Binder mutations against a DUF3310 domain-containing protein

A helix-borne phenylalanine, flanked by a tryptophan, aliphatic side chains and charged residues, marks the site studied on this DUF3310 domain-containing protein from Hyphomicrobiales. All structures and binding effects were computed, and none was checked by experiment.

Target sequence, possibly a single domain of the protein: MTHRHIDPKGWTLAKIDDVIGYGGLPAWLELRDAVRSDPNLLPKIRRIASHGTKHGEDIDAYRFWLNIADHLEGEHKAKAAPVGE

Starting minibinder, 94 residues: SASAKRAKQLAEELEFLPELIDILKSSKPSSKSVIYVFKKAVKKFKKFARDIRKNGASKEEKEALKEYLGFDSIDEFLDYLDDLEDELDELENQ

Structure prediction before any mutation:
């Protein structure tokens, strides 16, 4: 498999890394919206962010995205639980 | 229209930014590069608002600001953005 082909509609590890480490607020918004539509992205985000806190040029952004991932996972779990009581 | 579409896109970013600030407040410190990302976004919002005010906000732009952001005037919007920038400055100095 060549790395020249990037699924234009998929959230590859490379795309997630680019967004977290080098993206701005609009790119971060796009990733948040993607997670809300597909929470199965969370393991990919956590993998990329954990690696970036150790090896990334912008450690703060990767660390922050671990916190964002926790927040989004909490949202997902709350939405799946019974409303109210 | 292009102006209303732009206002809607910026409103989505502006709605996201307080959510991120709340997450930052509950996190460990040492997030200067993250605060810088937020500050750049606020400066972009302020430039947008100032350009609208300088040129006389179109009816479309006024309607978009009220519909998507809940502000009755450009000055009210700029006041909110100034407050947000002050909050970011406070967080940066912790």
């Amino acid at each position: 498999m060549t790395h020249r082909h990037i699924d234009p509609k998929g959230w590859t590890l490379a795309k997630i890394d680019d967004v977290i480490g080098y993206g701005g607020l609009p790119a971060w918004l796009e990733l948040r919206d993607a997670v809300r539509s597909d929470p199965n992205l969370l393991p990919k985000i956590r993998r990329i962010a954990s690696h970036g806190t150790k090896h990334g040029e912008d450690i703060d952004a990767y660390r922050f995205w671990l916190n964002i991932a926790d927040h989004l996972e909490g949202e997902h779990k709350a939405k799946a639980a019974p409303v109210g009581e | 229209s292009a102006s209303a579409k732009r206002a809607k896109q910026l409103a989505e970013e502006l709605e996201f930014l307080p959510e991120l600030i709340d997450i930052l407040k509950s996190s460990k410190p040492s997030s200067k590069s993250v605060i810088y990302v937020f500050k750049k976004a606020v400066k972009k919002f302020k430039k947008f608002a100032r350009d609208i005010r300088k040129n006389g906000a179109s009816k479309e732009e006024k309607e978009a600001l009220k519909e998507y952001l809940g502000f009755d005037s450009i000055d009210e919007f700029l006041d909110y953005l100034d407050d947000l920038e002050d909050e970011l400055d406070e967080l940066e100095n912790q």

In the starting model, the binder's first helix lay across the site, with F16 against target L25, W28, L29 and R32, and L20, I23 and L24 around target F64. Binder E19 paired with target R32 and R36, while the second helix contributed V34, F38 and A41. Each trial mutated the binder and was compared with the working design, the best obtained up to that point.

Trial 1. I23→A/F45→I sharply decreased predicted affinity. Binder I23 had rested against target F64, N67, I68 and H71, whereas F45, in the second helix, only grazed target L25. The variant could not be placed reliably. Shrinking I23 to alanine plausibly left a hydrophobic gap, although the two mutations were not separated.

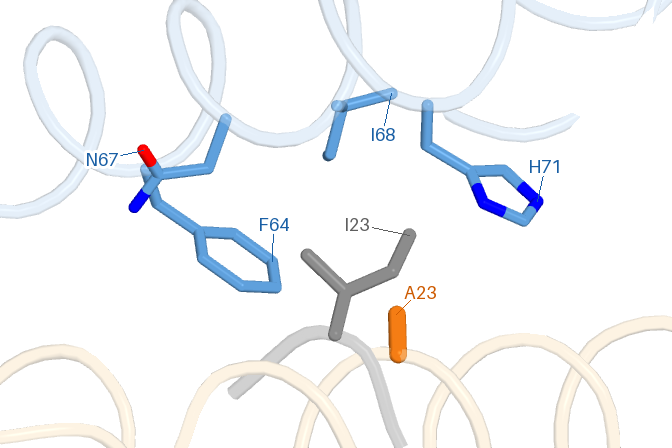
I23→A overlaid on the earlier pose beside target F64, N67, I68 and H71, with the old side chain gray, the new one orange and target residues blue. Here and below, any dashes link polar atoms that lie close in one sampled model; the discussion ignores those that don't recur across predictions.

Trial 2. E12→K/P29→M came out ahead in the prediction and became the working design. In the binder's loop, P29 had made no lasting contact, but the longer, flexible methionine reached target D60, R63 and F64. In the first helix, K12 settled against target L29, which glutamate had only brushed, and binder E15 gained a salt bridge to target R32. Added nonpolar contact at either end of the site may explain the gain.

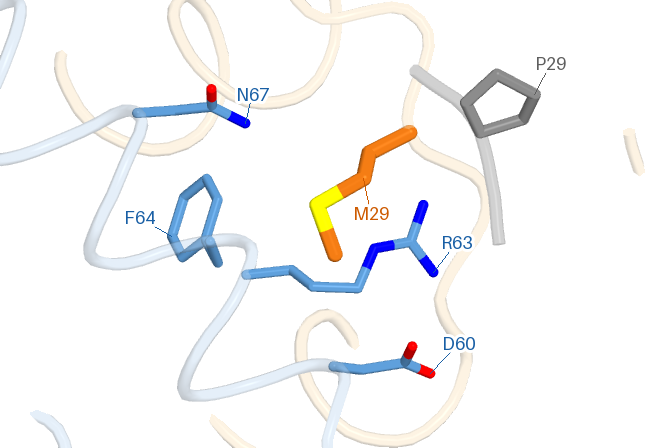
P29→M beside target D60, R63, F64 and N67.

Trial 3. E13→D/E19→D was predicted to be severely damaging. Binder E13 had lain against target L25 and P26, and E19 had formed salt bridges with target R32 and R36 and a hydrogen bond with H71. No dependable pose emerged. Both mutations kept the charge but removed a methylene group, suggesting that reach, or glutamate's greater helix propensity, mattered at one or both positions.

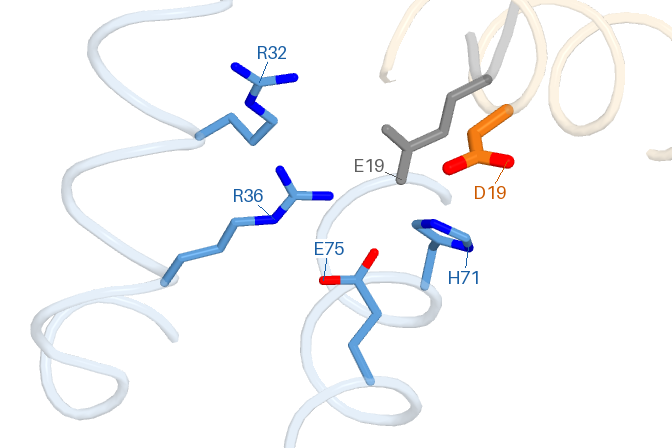
E19→D with target R32, R36, H71 and E75.

Trial 4. With S27→D, computed binding went down. At the end of the binder's first helix, aspartate retained serine's hydrogen bond and packing with target N67, while binder M29 lost contact with target D60. These small differences did not clearly explain the result, though a charged group may have been costlier to desolvate than a hydroxyl.

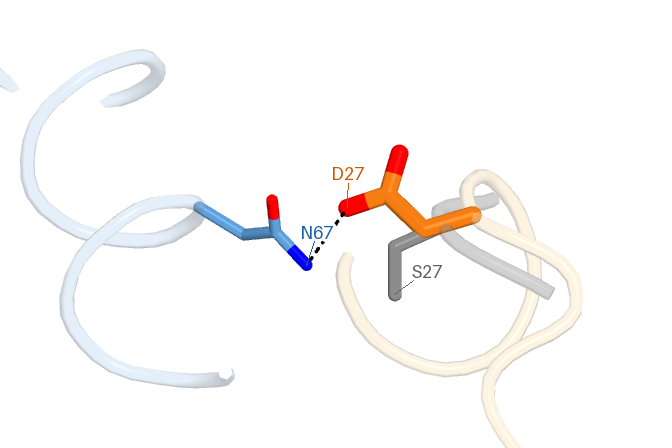
S27→D next to target N67.

Trial 5. L20→I/M29→P/F77→L fell far behind in the prediction. Binder L20 had contacted target F64 and I68, M29 had covered target D60, R63 and F64, and F77, in the fourth helix, had no regular contact with the target. The variant's placement was uncertain. Losing the methionine, adding a β-branch at position 20 or disturbing the binder's own fold could each have contributed.

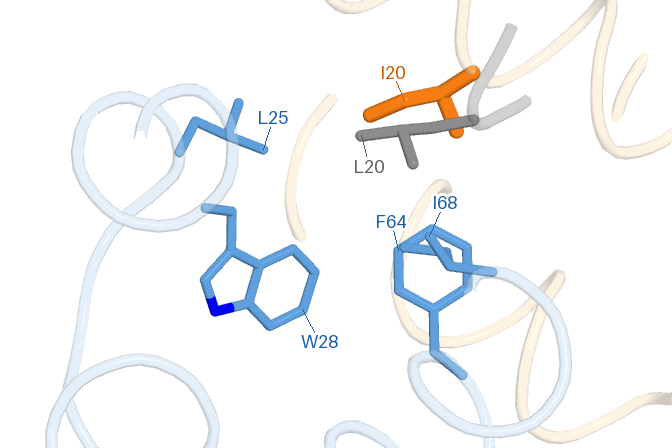
L20→I among target L25, W28, F64 and I68.

Trial 6. E19→L/A41→M/K44→R underperformed by a wide margin in silico. No reliable complex was obtained. Leucine could not have reproduced the salt bridges from binder E19 to target R32 and R36, and methionine may have been too large where A41 met target L25. Binder K44 had only skimmed target P26, and arginine preserved its charge.

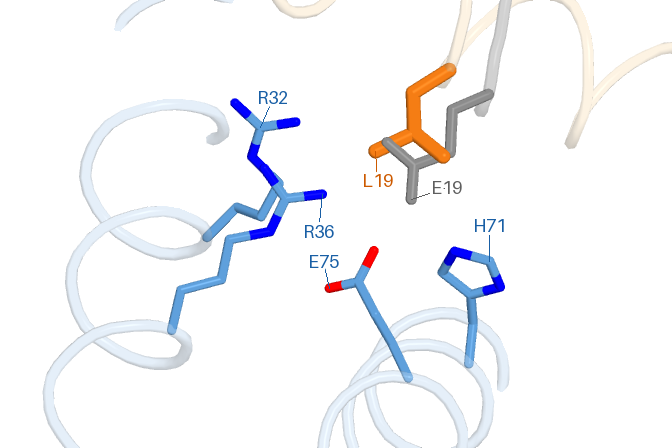
E19→L superimposed on the earlier pose, with target R32, R36, H71 and E75.

Trial 7. Predicted affinity decreased steeply with K12→R/M29→E/A41→I. Binder R12 stayed against target L29 and added salt bridges to target E30 and D33, while binder E29 traded methionine's packing for a salt bridge to target R63. Binder I41 still touched target L25, but L17 no longer did, and target D60 lost its hydrogen bond from binder S31 and gained one from S33. The new charge pairs apparently did not compensate for the disrupted packing.

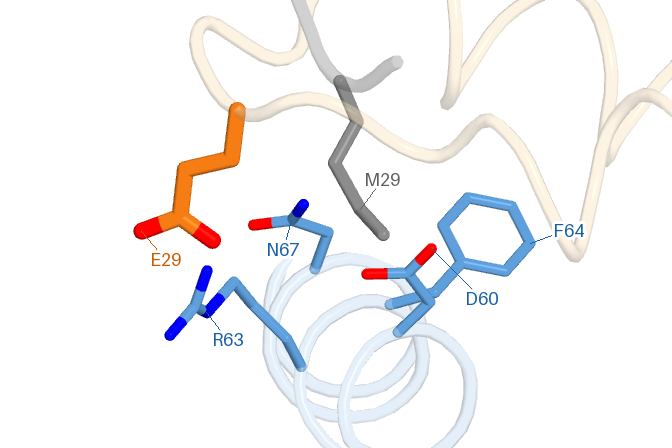
M29→E facing target D60, R63, F64 and N67.

Trial 8. E15→R was predicted to be tolerated, with essentially no change, and was not retained. Binder E15, in the first helix, had formed a salt bridge with target R32, whereas arginine made no persistent contact. That bridge therefore appeared dispensable, perhaps because binder E19 already engaged the same arginine.

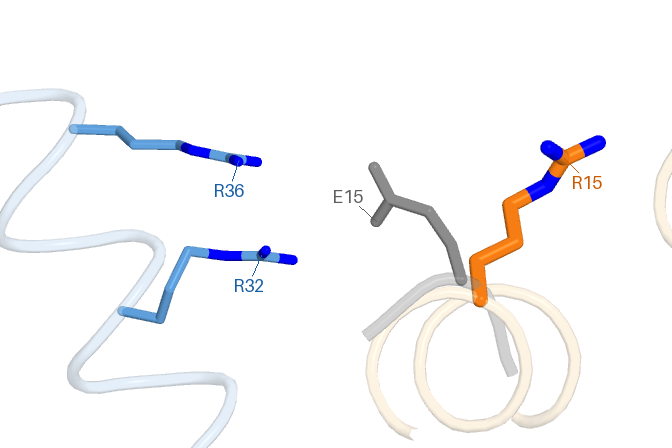
E15→R near target R32 and R36.

Trial 9. V37→A/F38→I/K44→M sent computed binding far down. In the binder's second helix, V37 had touched target G24, F38 had met target F64, and K44 had grazed target P26. None of the replacements held a contact. Binder V34 also lost target D60, and A41 lost target L25, although K12 gained a salt bridge to target D33. Smaller side chains at 37 and 38 probably loosened this helix from the surface.

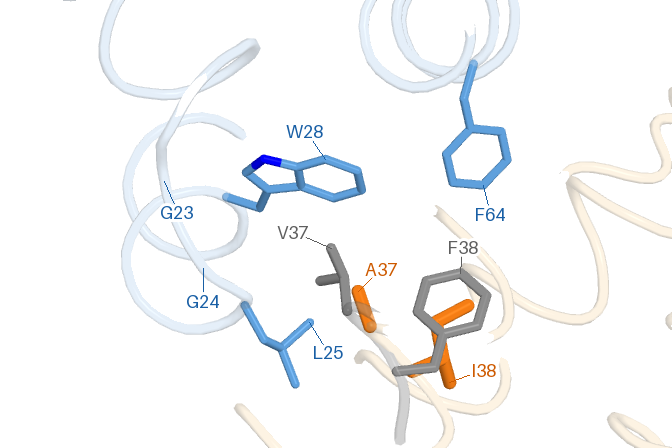
V37→A/F38→I with target G23, G24, L25, W28 and F64.

Trial 10. L17→F/L24→V/K44→Y was predicted to be highly damaging. Binder L17 had packed against target L25, L24 against target F64, and K44 had been at the fringe of target P26. The variant found no convincing binding mode. Valine may have fallen short of F64, or the new aromatic rings may have crowded the interface.

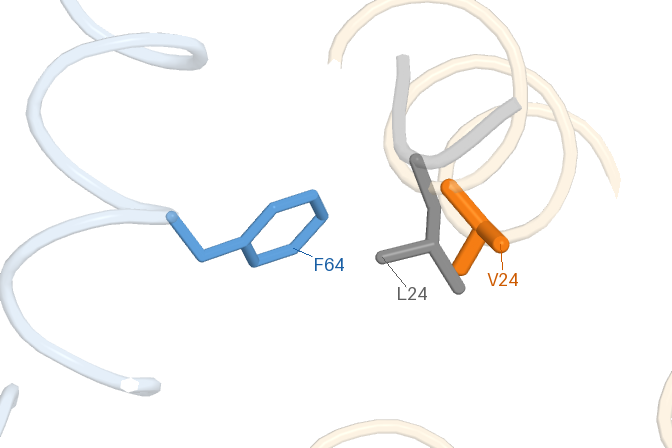
L24→V laid over the earlier pose, next to target F64.

Trial 11. M29→P alone greatly decreased predicted affinity. Restoring proline to the binder's loop removed the contacts with target D60, R63 and F64 and supplied none in their place. This isolated position 29, supporting a substantial role for methionine in the gain of trial 2, presumably through its nonpolar reach or a less constrained backbone.

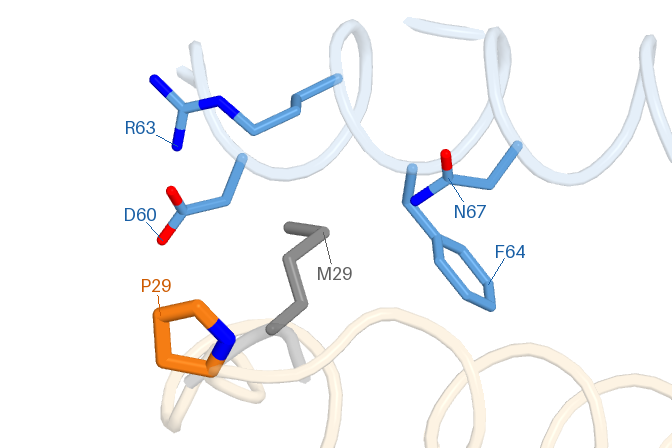
M29→P beside target D60, R63, F64 and N67.

Trial 12. F16→I/L17→F/A41→S came out well behind in the prediction. Binder I16 kept contact with target L29 and R32 but lost L25 and W28, which phenylalanine had also spanned. Binder F17 and S41 remained against target L25, now joined by F38, and the bridge from binder E15 to target R32 disappeared. Loss of the broad ring at 16 was a plausible but unisolated cause.

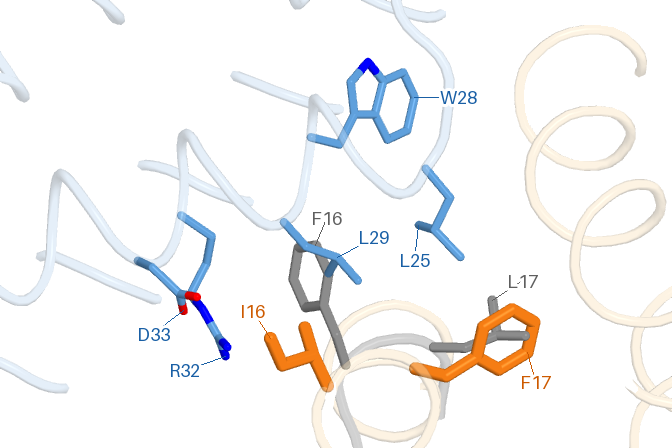
F16→I/L17→F with target L25, W28, L29, R32 and D33.

Trial 13. Computed binding went down markedly for K12→A/E13→D. Binder A12 only brushed target L29, and D13 made merely glancing contact with target L25, P26 and L29. Binder E15 again lost its bridge to target R32. The aliphatic stems of lysine and glutamate had apparently served as packing surfaces that the shorter residues could not supply.

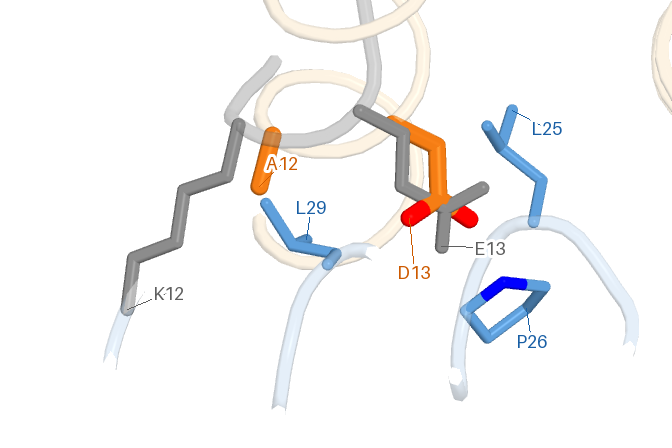
K12→A/E13→D opposite target L25, P26 and L29.

Trial 14. E19→Y/L24→R/F38→Y strongly underperformed in silico. The modelled complex was too uncertain for its contacts to be read. The mutations removed the binder's acidic partner for target R32 and R36, and introduced a charge and a hydroxyl where L24 and F38 had met target F64. Any of these could have been unfavorable.

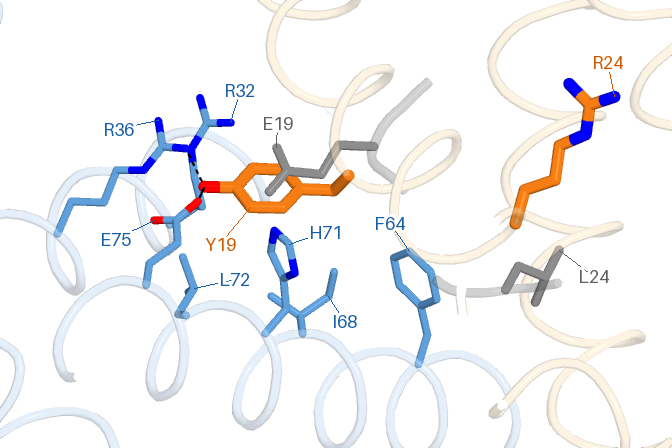
E19→Y/L24→R with target R32, R36, F64, I68, H71, L72 and E75.

Trial 15. L24→Y was predicted to be advantageous and was carried forward. Tyrosine, late in the binder's first helix, packed against target F64 as leucine had, while binder M29 lost contact with target D60. No new partner appeared, so a better fit between the two aromatic rings was only an inference.

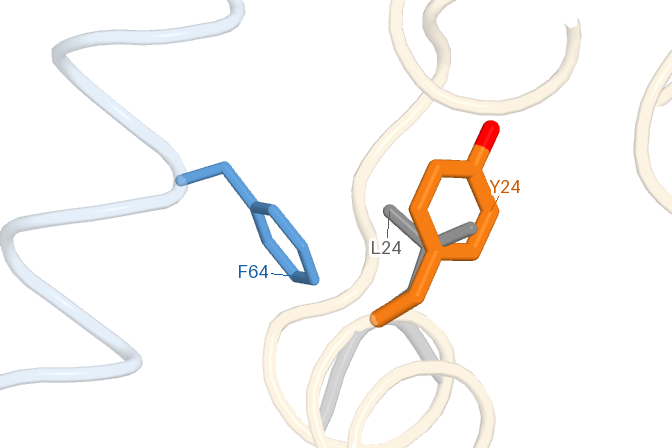
L24→Y against target F64.

Trial 16. L14→V/E15→N/K47→R increased predicted affinity and was adopted. In the working design, none of these positions, two in the first helix and one in the second, was in sustained contact with the target, and neither were their replacements. Binder E19 lost its hydrogen bond to target H71, and V37 lost contact with target G24. The contacts did not account for the improvement.

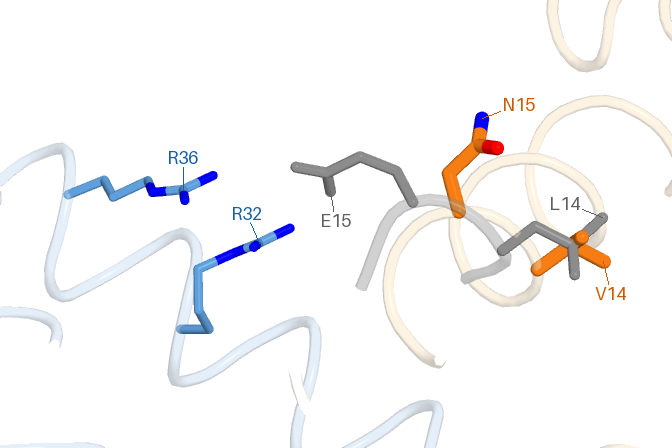
L14→V/E15→N near target R32 and R36.

The design from trial 16 was the best overall, combining E12→K/L14→V/E15→N/L24→Y/P29→M/K47→R. It far outperformed the start in silico, and its interface was modelled with confidence.

Final sequence: SASAKRAKQLAKEVNFLPELIDIYKSSKMSSKSVIYVFKKAVKKFKRFARDIRKNGASKEEKEALKEYLGFDSIDEFLDYLDDLEDELDELENQ

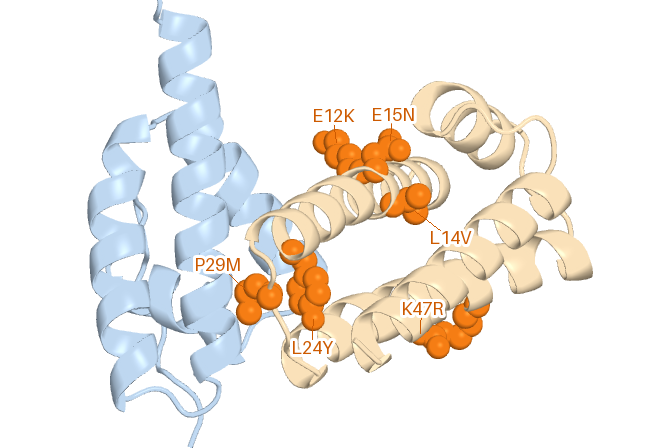
The final complex, with the target pale blue, the binder pale orange and side chains that differ from the start as orange spheres.

Overall, the predictions favored nonpolar and aromatic coverage of target F64, supplied by binder L20, I23, Y24, M29, V34 and F38. Single mutations gave the clearest evidence: tyrosine was preferred to leucine at 24, and methionine to proline at 29. Around target L25, P26, W28 and L29, the favored designs kept aromatic F16, aliphatic L17 and V37, small A41, and long side chains at 12 and 13. At the polar rim, they kept binder E19 for target R32 and R36, and neutral serines at 27, 31 and 33 for target N67, D60 and D58, respectively.

The predictions argued against proline at binder position 29 and aspartate at 27. Less directly, because the mutations came in groups, they disfavored shortening the packing residues, replacing E19, enlarging A41 or placing charges beside target F64. Extra peripheral salt bridges did not rescue predicted binding when packing was lost.